The target was a DUF2845 domain-containing protein from Gammaproteobacteria.

Target sequence: MRHLVCTALLLASTLANAQSLECYSSERFGTELLKVGDSERAVIEKEPDREVQLETIFGGAAGYRYDFYKRNRTIQVYVRHGVIIRICRVPD

Starting nanobody, numbered sequentially like the target: QVQLVESGGGLVQAGGSLRLSCTASGYTLSNYFKAWYRQAPGKERELVAAISPDGRTRYADSVKGRFTISRDNTKNTVSLQMDSLKPEDTAVYYCNAPESDIVEFPDRDFWGQGTQVTVSS

All structures and binding outcomes here are computed predictions, and none was checked by experiment.

Round 1 made the replacements T57I/F105Y, and predicted affinity increased. In the binder's CDR3, Tyr105 kept the aromatic packing of Phe105 against target Tyr78, Ile85 and Arg86, while CDR2 position 57 still only grazed target Phe58. These unchanged contacts did not explain the gain. The variant became the reference, the design to build on and compare against.

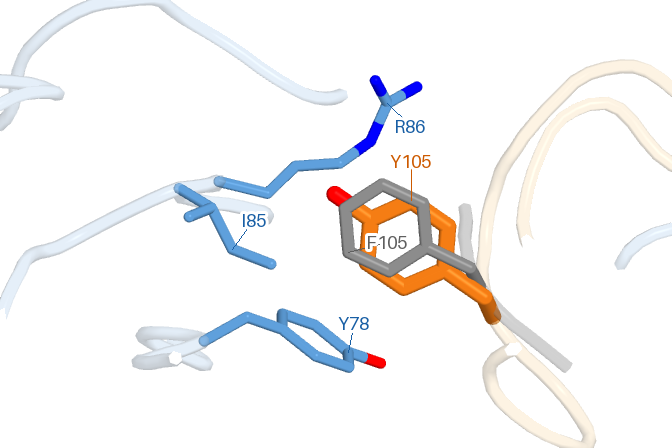
F105Y beside target Tyr78, Ile85 and Arg86, with the old side chain gray, the new one orange and the target blue. In every panel, a dashed line is a polar contact in that particular model; the text counts only contacts that most of the models share.

With S52E/R56M in round 2, computed binding went down sharply. Both original CDR2 residues had rested against target Phe58, and the variant could not be placed reliably. A negative charge beside that ring may have been costly, as may the loss of the arginine.

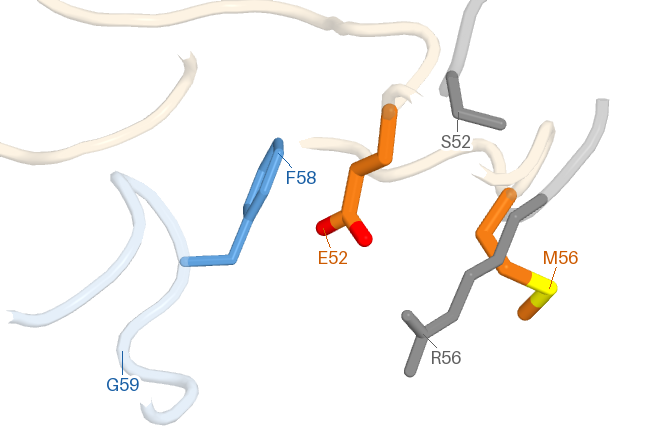
S52E/R56M near target Phe58 and Gly59.

Round 3, I51F/V103M, was strongly disfavored by the calculation. Binder position 51 remained at the fringe of target Phe58. In CDR3, Met103 kept valine's backbone hydrogen bond to target Glu55 but stopped packing against that residue, and the binder shifted. A flexible methionine may fit there less snugly than a branched valine.

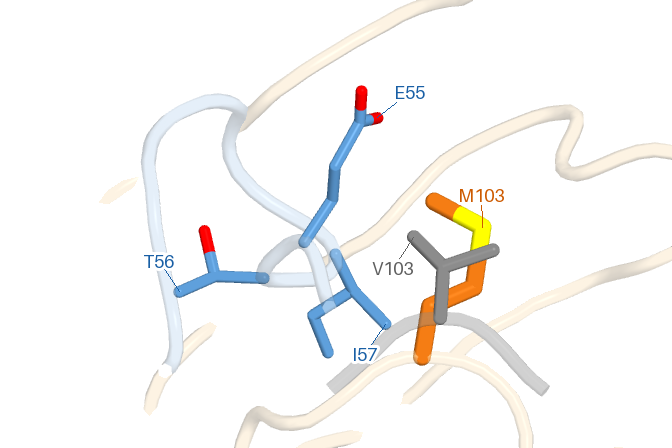
V103M with target Glu55, Thr56 and Ile57.

Predicted affinity decreased steeply in round 4, with D101R/D107A, and no dependable pose emerged. The binder's Asp101 had hydrogen-bonded to target Thr56 and formed a salt bridge with Arg80, whereas its Asp107 only brushed target Arg86. Putting a positive charge opposite Arg80 was the likelier problem.

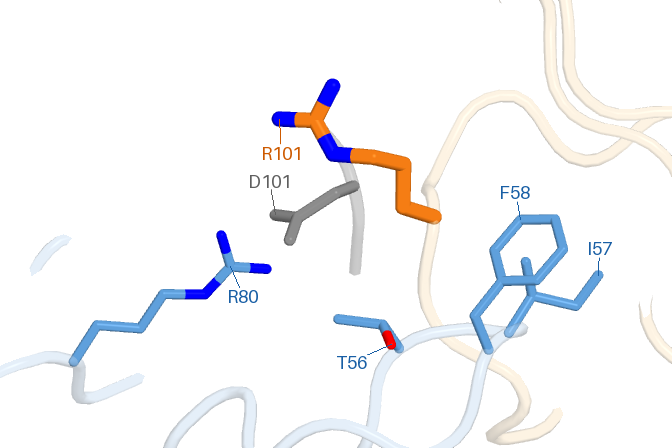
D101R with target Thr56, Ile57, Phe58 and Arg80.

Round 5 tried R58H alone, and computed binding went down. The binder's Arg58, in CDR2, had both lain against target Phe58 and hydrogen-bonded to the backbone of target Ile57. Histidine kept only the packing, probably because it was too short to make the bond.

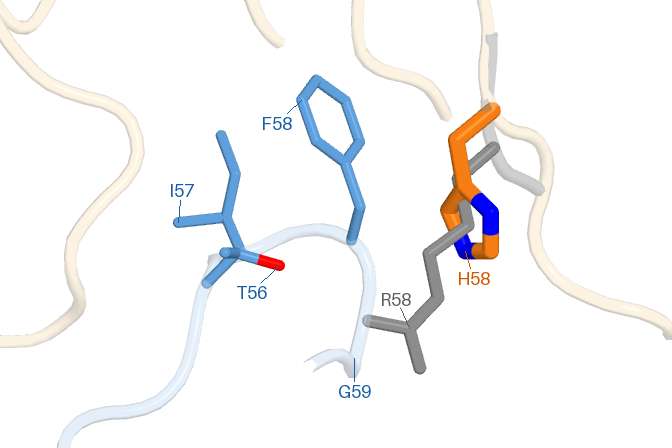
R58H beside the target loop from Thr56 to Gly59.

The calculation heavily disfavored R58T/D101Q in round 6. The complex could not be modelled with confidence. Threonine lacks the reach of arginine, and glutamine lacks the charge that paired with target Arg80, so the binder may have lost its hold from both sides.

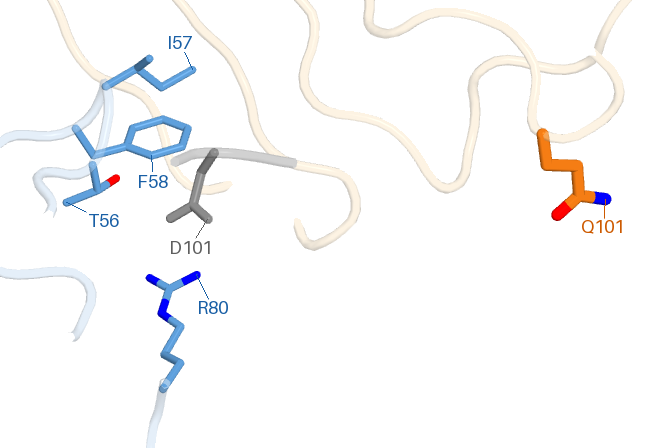
D101Q laid onto the reference pose, with target Thr56, Ile57, Phe58 and Arg80.

In round 7, F33W/I51V decreased predicted affinity. Trp33 in CDR1 still met target Phe58, but the binder moved, its Ser52 and Arg56 left that ring, and its Val51 made no lasting contact. The larger tryptophan may have crowded a space that suited phenylalanine.

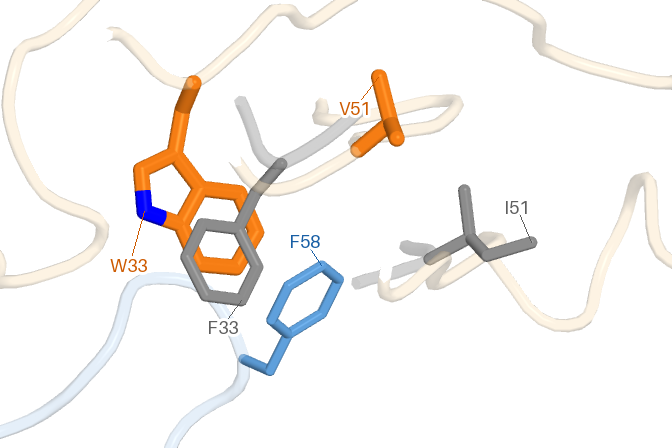
F33W/I51V around target Phe58.

Computed binding went down with Y105T/D109N in round 8. The binder's small Thr105 only skimmed target Tyr78, giving up Ile85 and Arg86, and the neighboring Pro106 lost its backbone hydrogen bond to Arg86. Binder Asp107 gained a salt bridge to that arginine, apparently too little compensation. Position 109 made no stable contact either way.

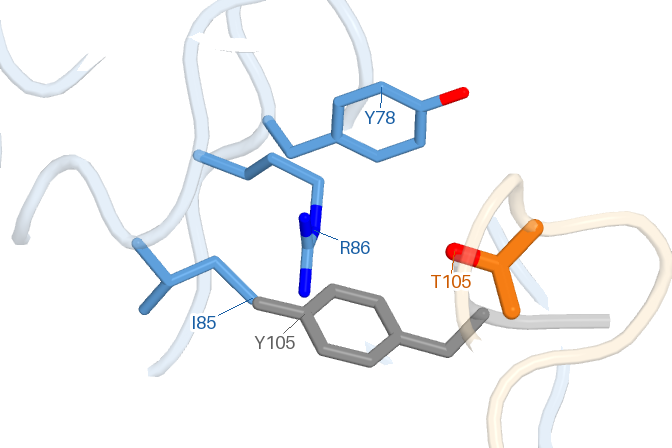
Y105T with target Tyr78, Ile85 and Arg86.

Round 9 brought F33L/P106A and a large decrease in predicted affinity. The binder's Pro106 had nestled against target Leu21, Cys23, Tyr78 and Cys88, and alanine held none of them as the pose shifted. Binder Leu33 still reached target Phe58, which pointed to the lost proline as the more probable cause.

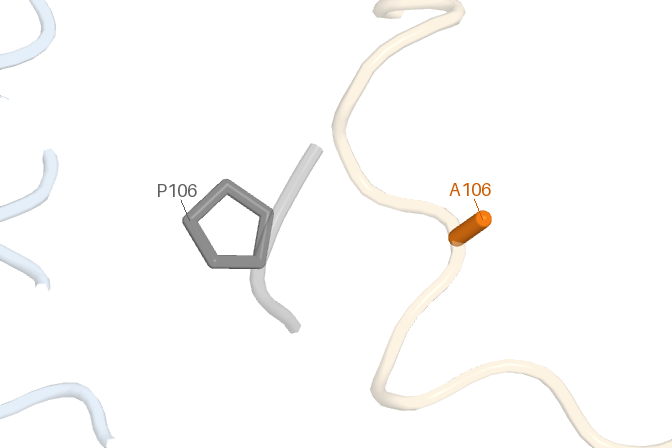
P106A, with the old binder laid onto the new pose.

R58V/Y105K, in round 10, was strongly disfavored by the calculation and gave no trustworthy pose. Valine had no side-chain donor for the target's backbone, and lysine put a positive charge near target Arg86 where a ring had been. Either could have been responsible.

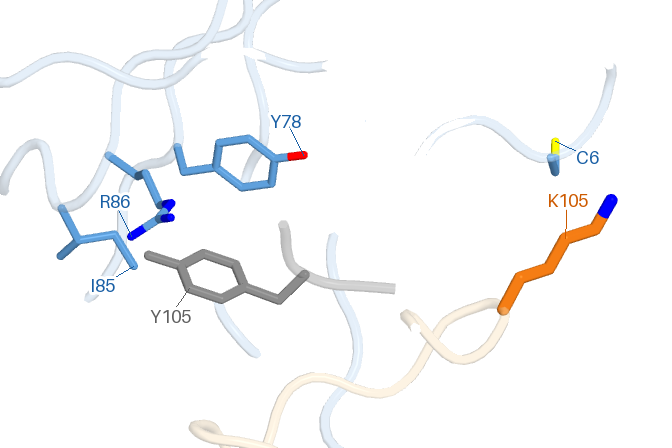
Y105K laid onto the reference pose, with target Tyr78, Ile85 and Arg86.

Round 11 tested D109E, and computed binding went up. Neither aspartate nor the longer glutamate made lasting contact with the target from this CDR3 position, so the contacts offered no explanation. Glu109 was carried into the new reference.

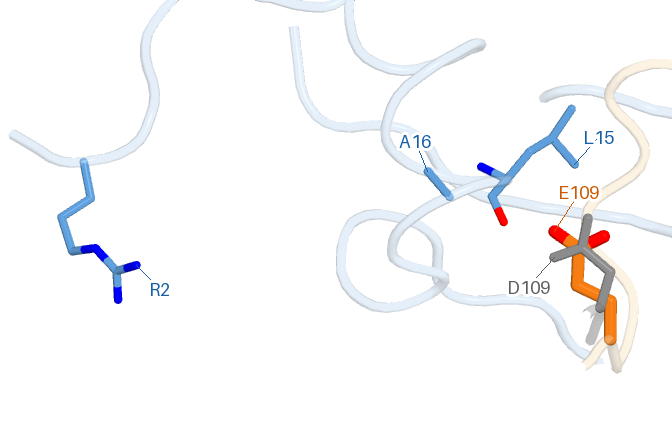
D109E with target Arg2, Leu15 and Ala16.

R58H returned in round 12, now alongside Glu109, and predicted affinity decreased sharply. Once more histidine stayed against target Phe58 but missed the backbone of target Ile57, reinforcing the inference that packing alone was not enough at this position.

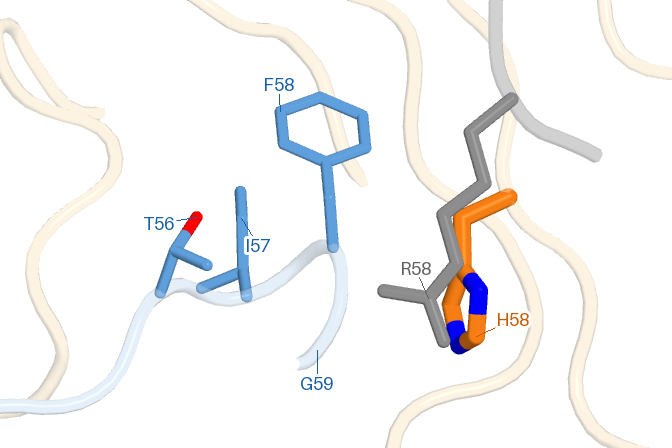
R58H with target Thr56, Ile57, Phe58 and Gly59.

For I51L/D101E in round 13, computed binding went down a long way. The binder's Glu101 preserved the salt bridge to target Arg80 but lost the hydrogen bonds to Thr56, and the adjacent Ile102 came away from Arg80. Length therefore seemed to matter as well as charge, although binder Leu51, still marginal to the interface, may have contributed.

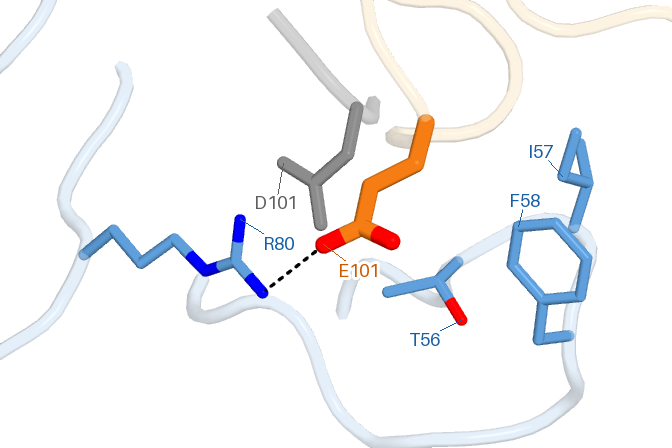
D101E with target Thr56, Ile57, Phe58 and Arg80.

The single replacement Y105E was heavily disfavored by the calculation in round 14. No convincing pose was found, even though glutamate could in principle pair with target Arg86. The patch around target Tyr78 and Ile85 appeared to need a broad ring more than a complementary charge.

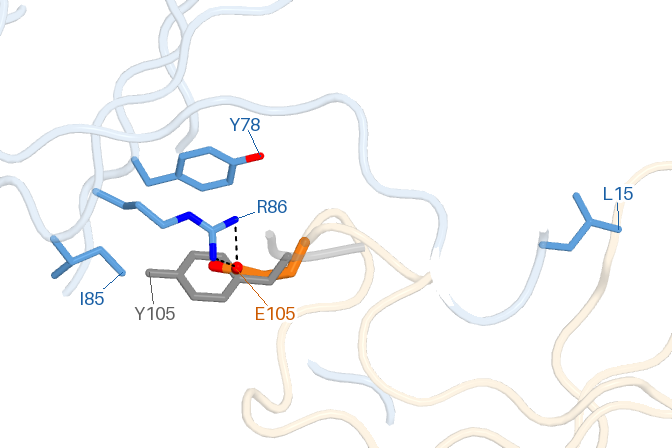
Y105E near target Tyr78, Ile85 and Arg86.

Round 15 combined R58G/D101I, and predicted affinity decreased greatly. The binder's placement became uncertain. Neither glycine nor isoleucine has a polar side chain, so this pair presumably stripped away side-chain bonds to the target's Thr56, Ile57 and Arg80 at once.

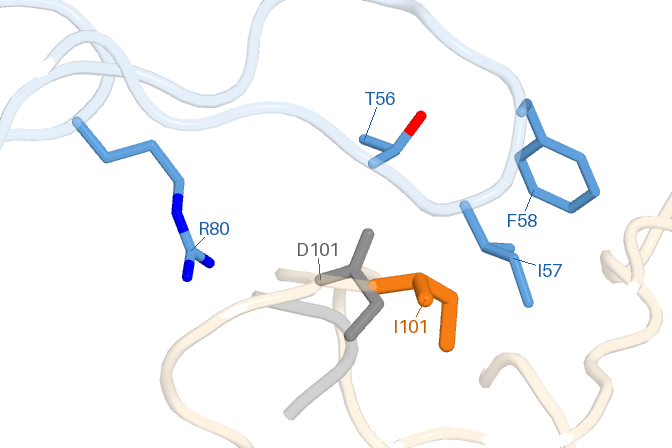
D101I with target Thr56, Ile57, Phe58 and Arg80.

With P106Y/E109L in round 16, computed binding went down markedly. The binder's Tyr106 abandoned proline's site for target Ile57, and its Tyr105 lost target Ile85, while position 109 stayed out of contact. As neither alanine nor tyrosine had held this site, proline's compact, rigid ring probably helped shape CDR3 to fit it.

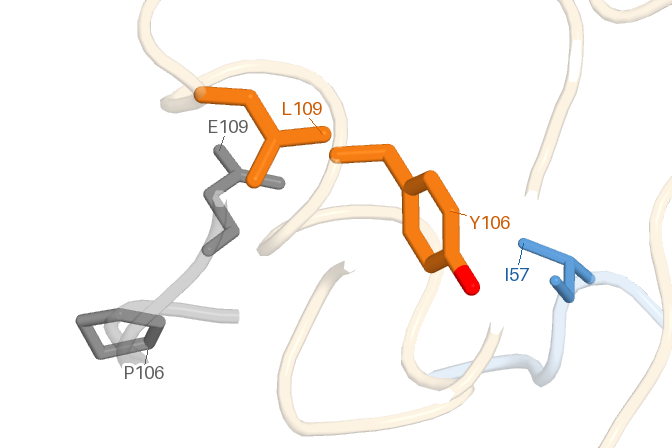
P106Y/E109L and target Ile57, with the old binder laid onto the new pose.

Predicted affinity decreased in round 17, which introduced R58Y/E109L. Binder Tyr58 leaned on target Ile57 and Phe58 without arginine's hydrogen bond. The pose shifted, pulling the binder's Ala50 off that loop and breaking the bond from its Asp101 to target Thr56. Extra packing seemed a poor trade, though the loss of Glu109 may also have counted.

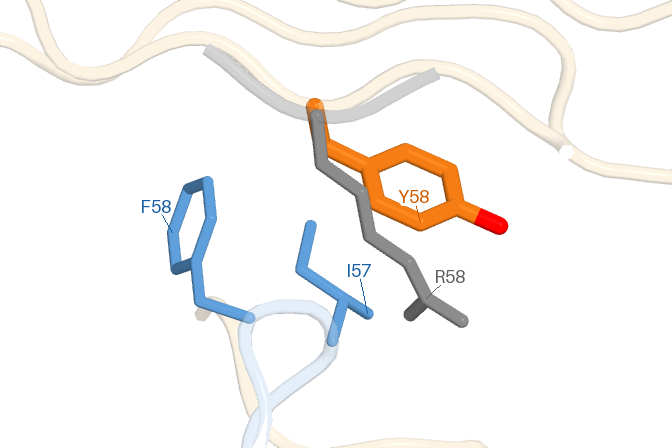
R58Y with target Ile57 and Phe58, the old binder laid onto the new pose.

In round 18, the calculation strongly disfavored I57V/R58L. Binder position 57 remained peripheral, and Leu58 touched target Phe58 but could not donate a side-chain hydrogen bond. Again the binder moved and its Asp101 lost the bond to target Thr56, suggesting that Arg58 helped hold the loop in register.

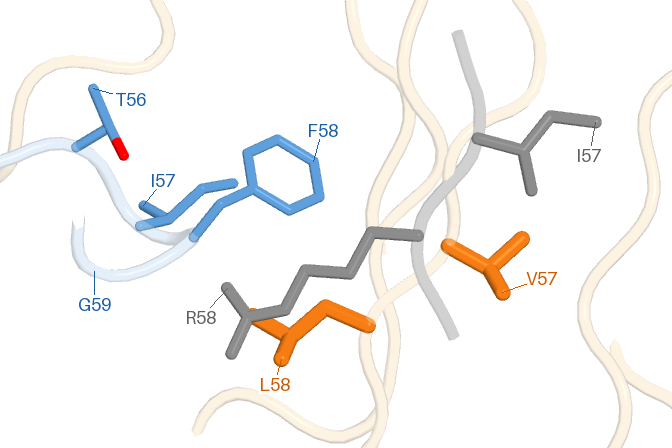
I57V/R58L beside the target loop from Thr56 to Gly59.

Round 19 made V103I/D107G, and computed binding went up. Unlike methionine, the binder's Ile103 kept all of valine's contacts with target Glu55, Thr56 and Ile57, perhaps because it added bulk while staying branched near the backbone. Gly107 gave up a salt bridge to target Arg86 that had come and gone between models. Neither replacement could be credited alone, and both entered the reference.

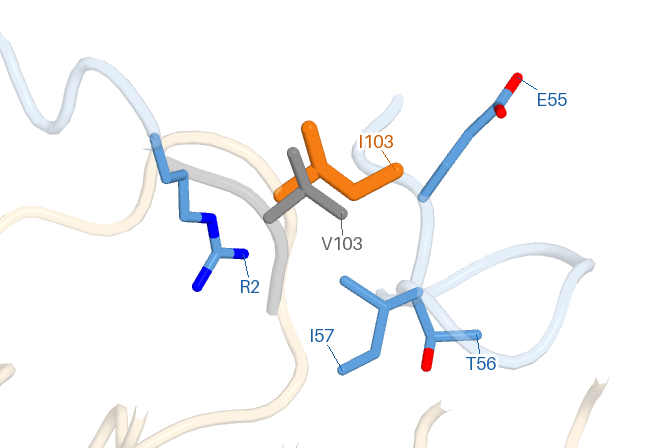
V103I with target Glu55, Thr56 and Ile57.

That design was the best overall. It carried T57I/V103I/F105Y/D107G/D109E, had a confidently modelled interface, and was far ahead of the starting nanobody in predicted affinity.

Final sequence: QVQLVESGGGLVQAGGSLRLSCTASGYTLSNYFKAWYRQAPGKERELVAAISPDGRIRYADSVKGRFTISRDNTKNTVSLQMDSLKPEDTAVYYCNAPESDIIEYPGREFWGQGTQVTVSS

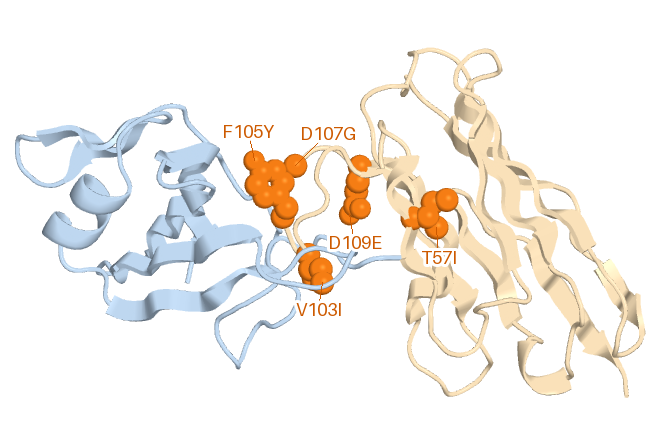
The final complex, with the target pale blue, the binder pale orange and the side chains that differ from the start as orange spheres.

Taken together, the predictions favored a binder that gripped two parts of this target. At the loop bearing the target's Ile57 and Phe58, they favored binder Phe33, Ala50, Ser52 and Arg56 around the ring, with Arg58 reaching the backbone. They also preferred a short acid, Asp101, to link target Thr56 and Arg80, Ile102 to cover target Leu54 and Arg80, and a branched hydrophobic residue at binder position 103 alongside target Glu55. On the surface around target Tyr78, they favored an aromatic ring at binder position 105 and proline at 106. Binder positions 57, 107 and 109 had some room for change.

The replacements to avoid, by the same predictions, were those that removed the hydrogen bond from binder Arg58 or put a small or charged residue at 105. Changes to the binder's Asp101, its Pro106 or its residues packed around target Phe58 were also disfavored, although these were only tried in pairs.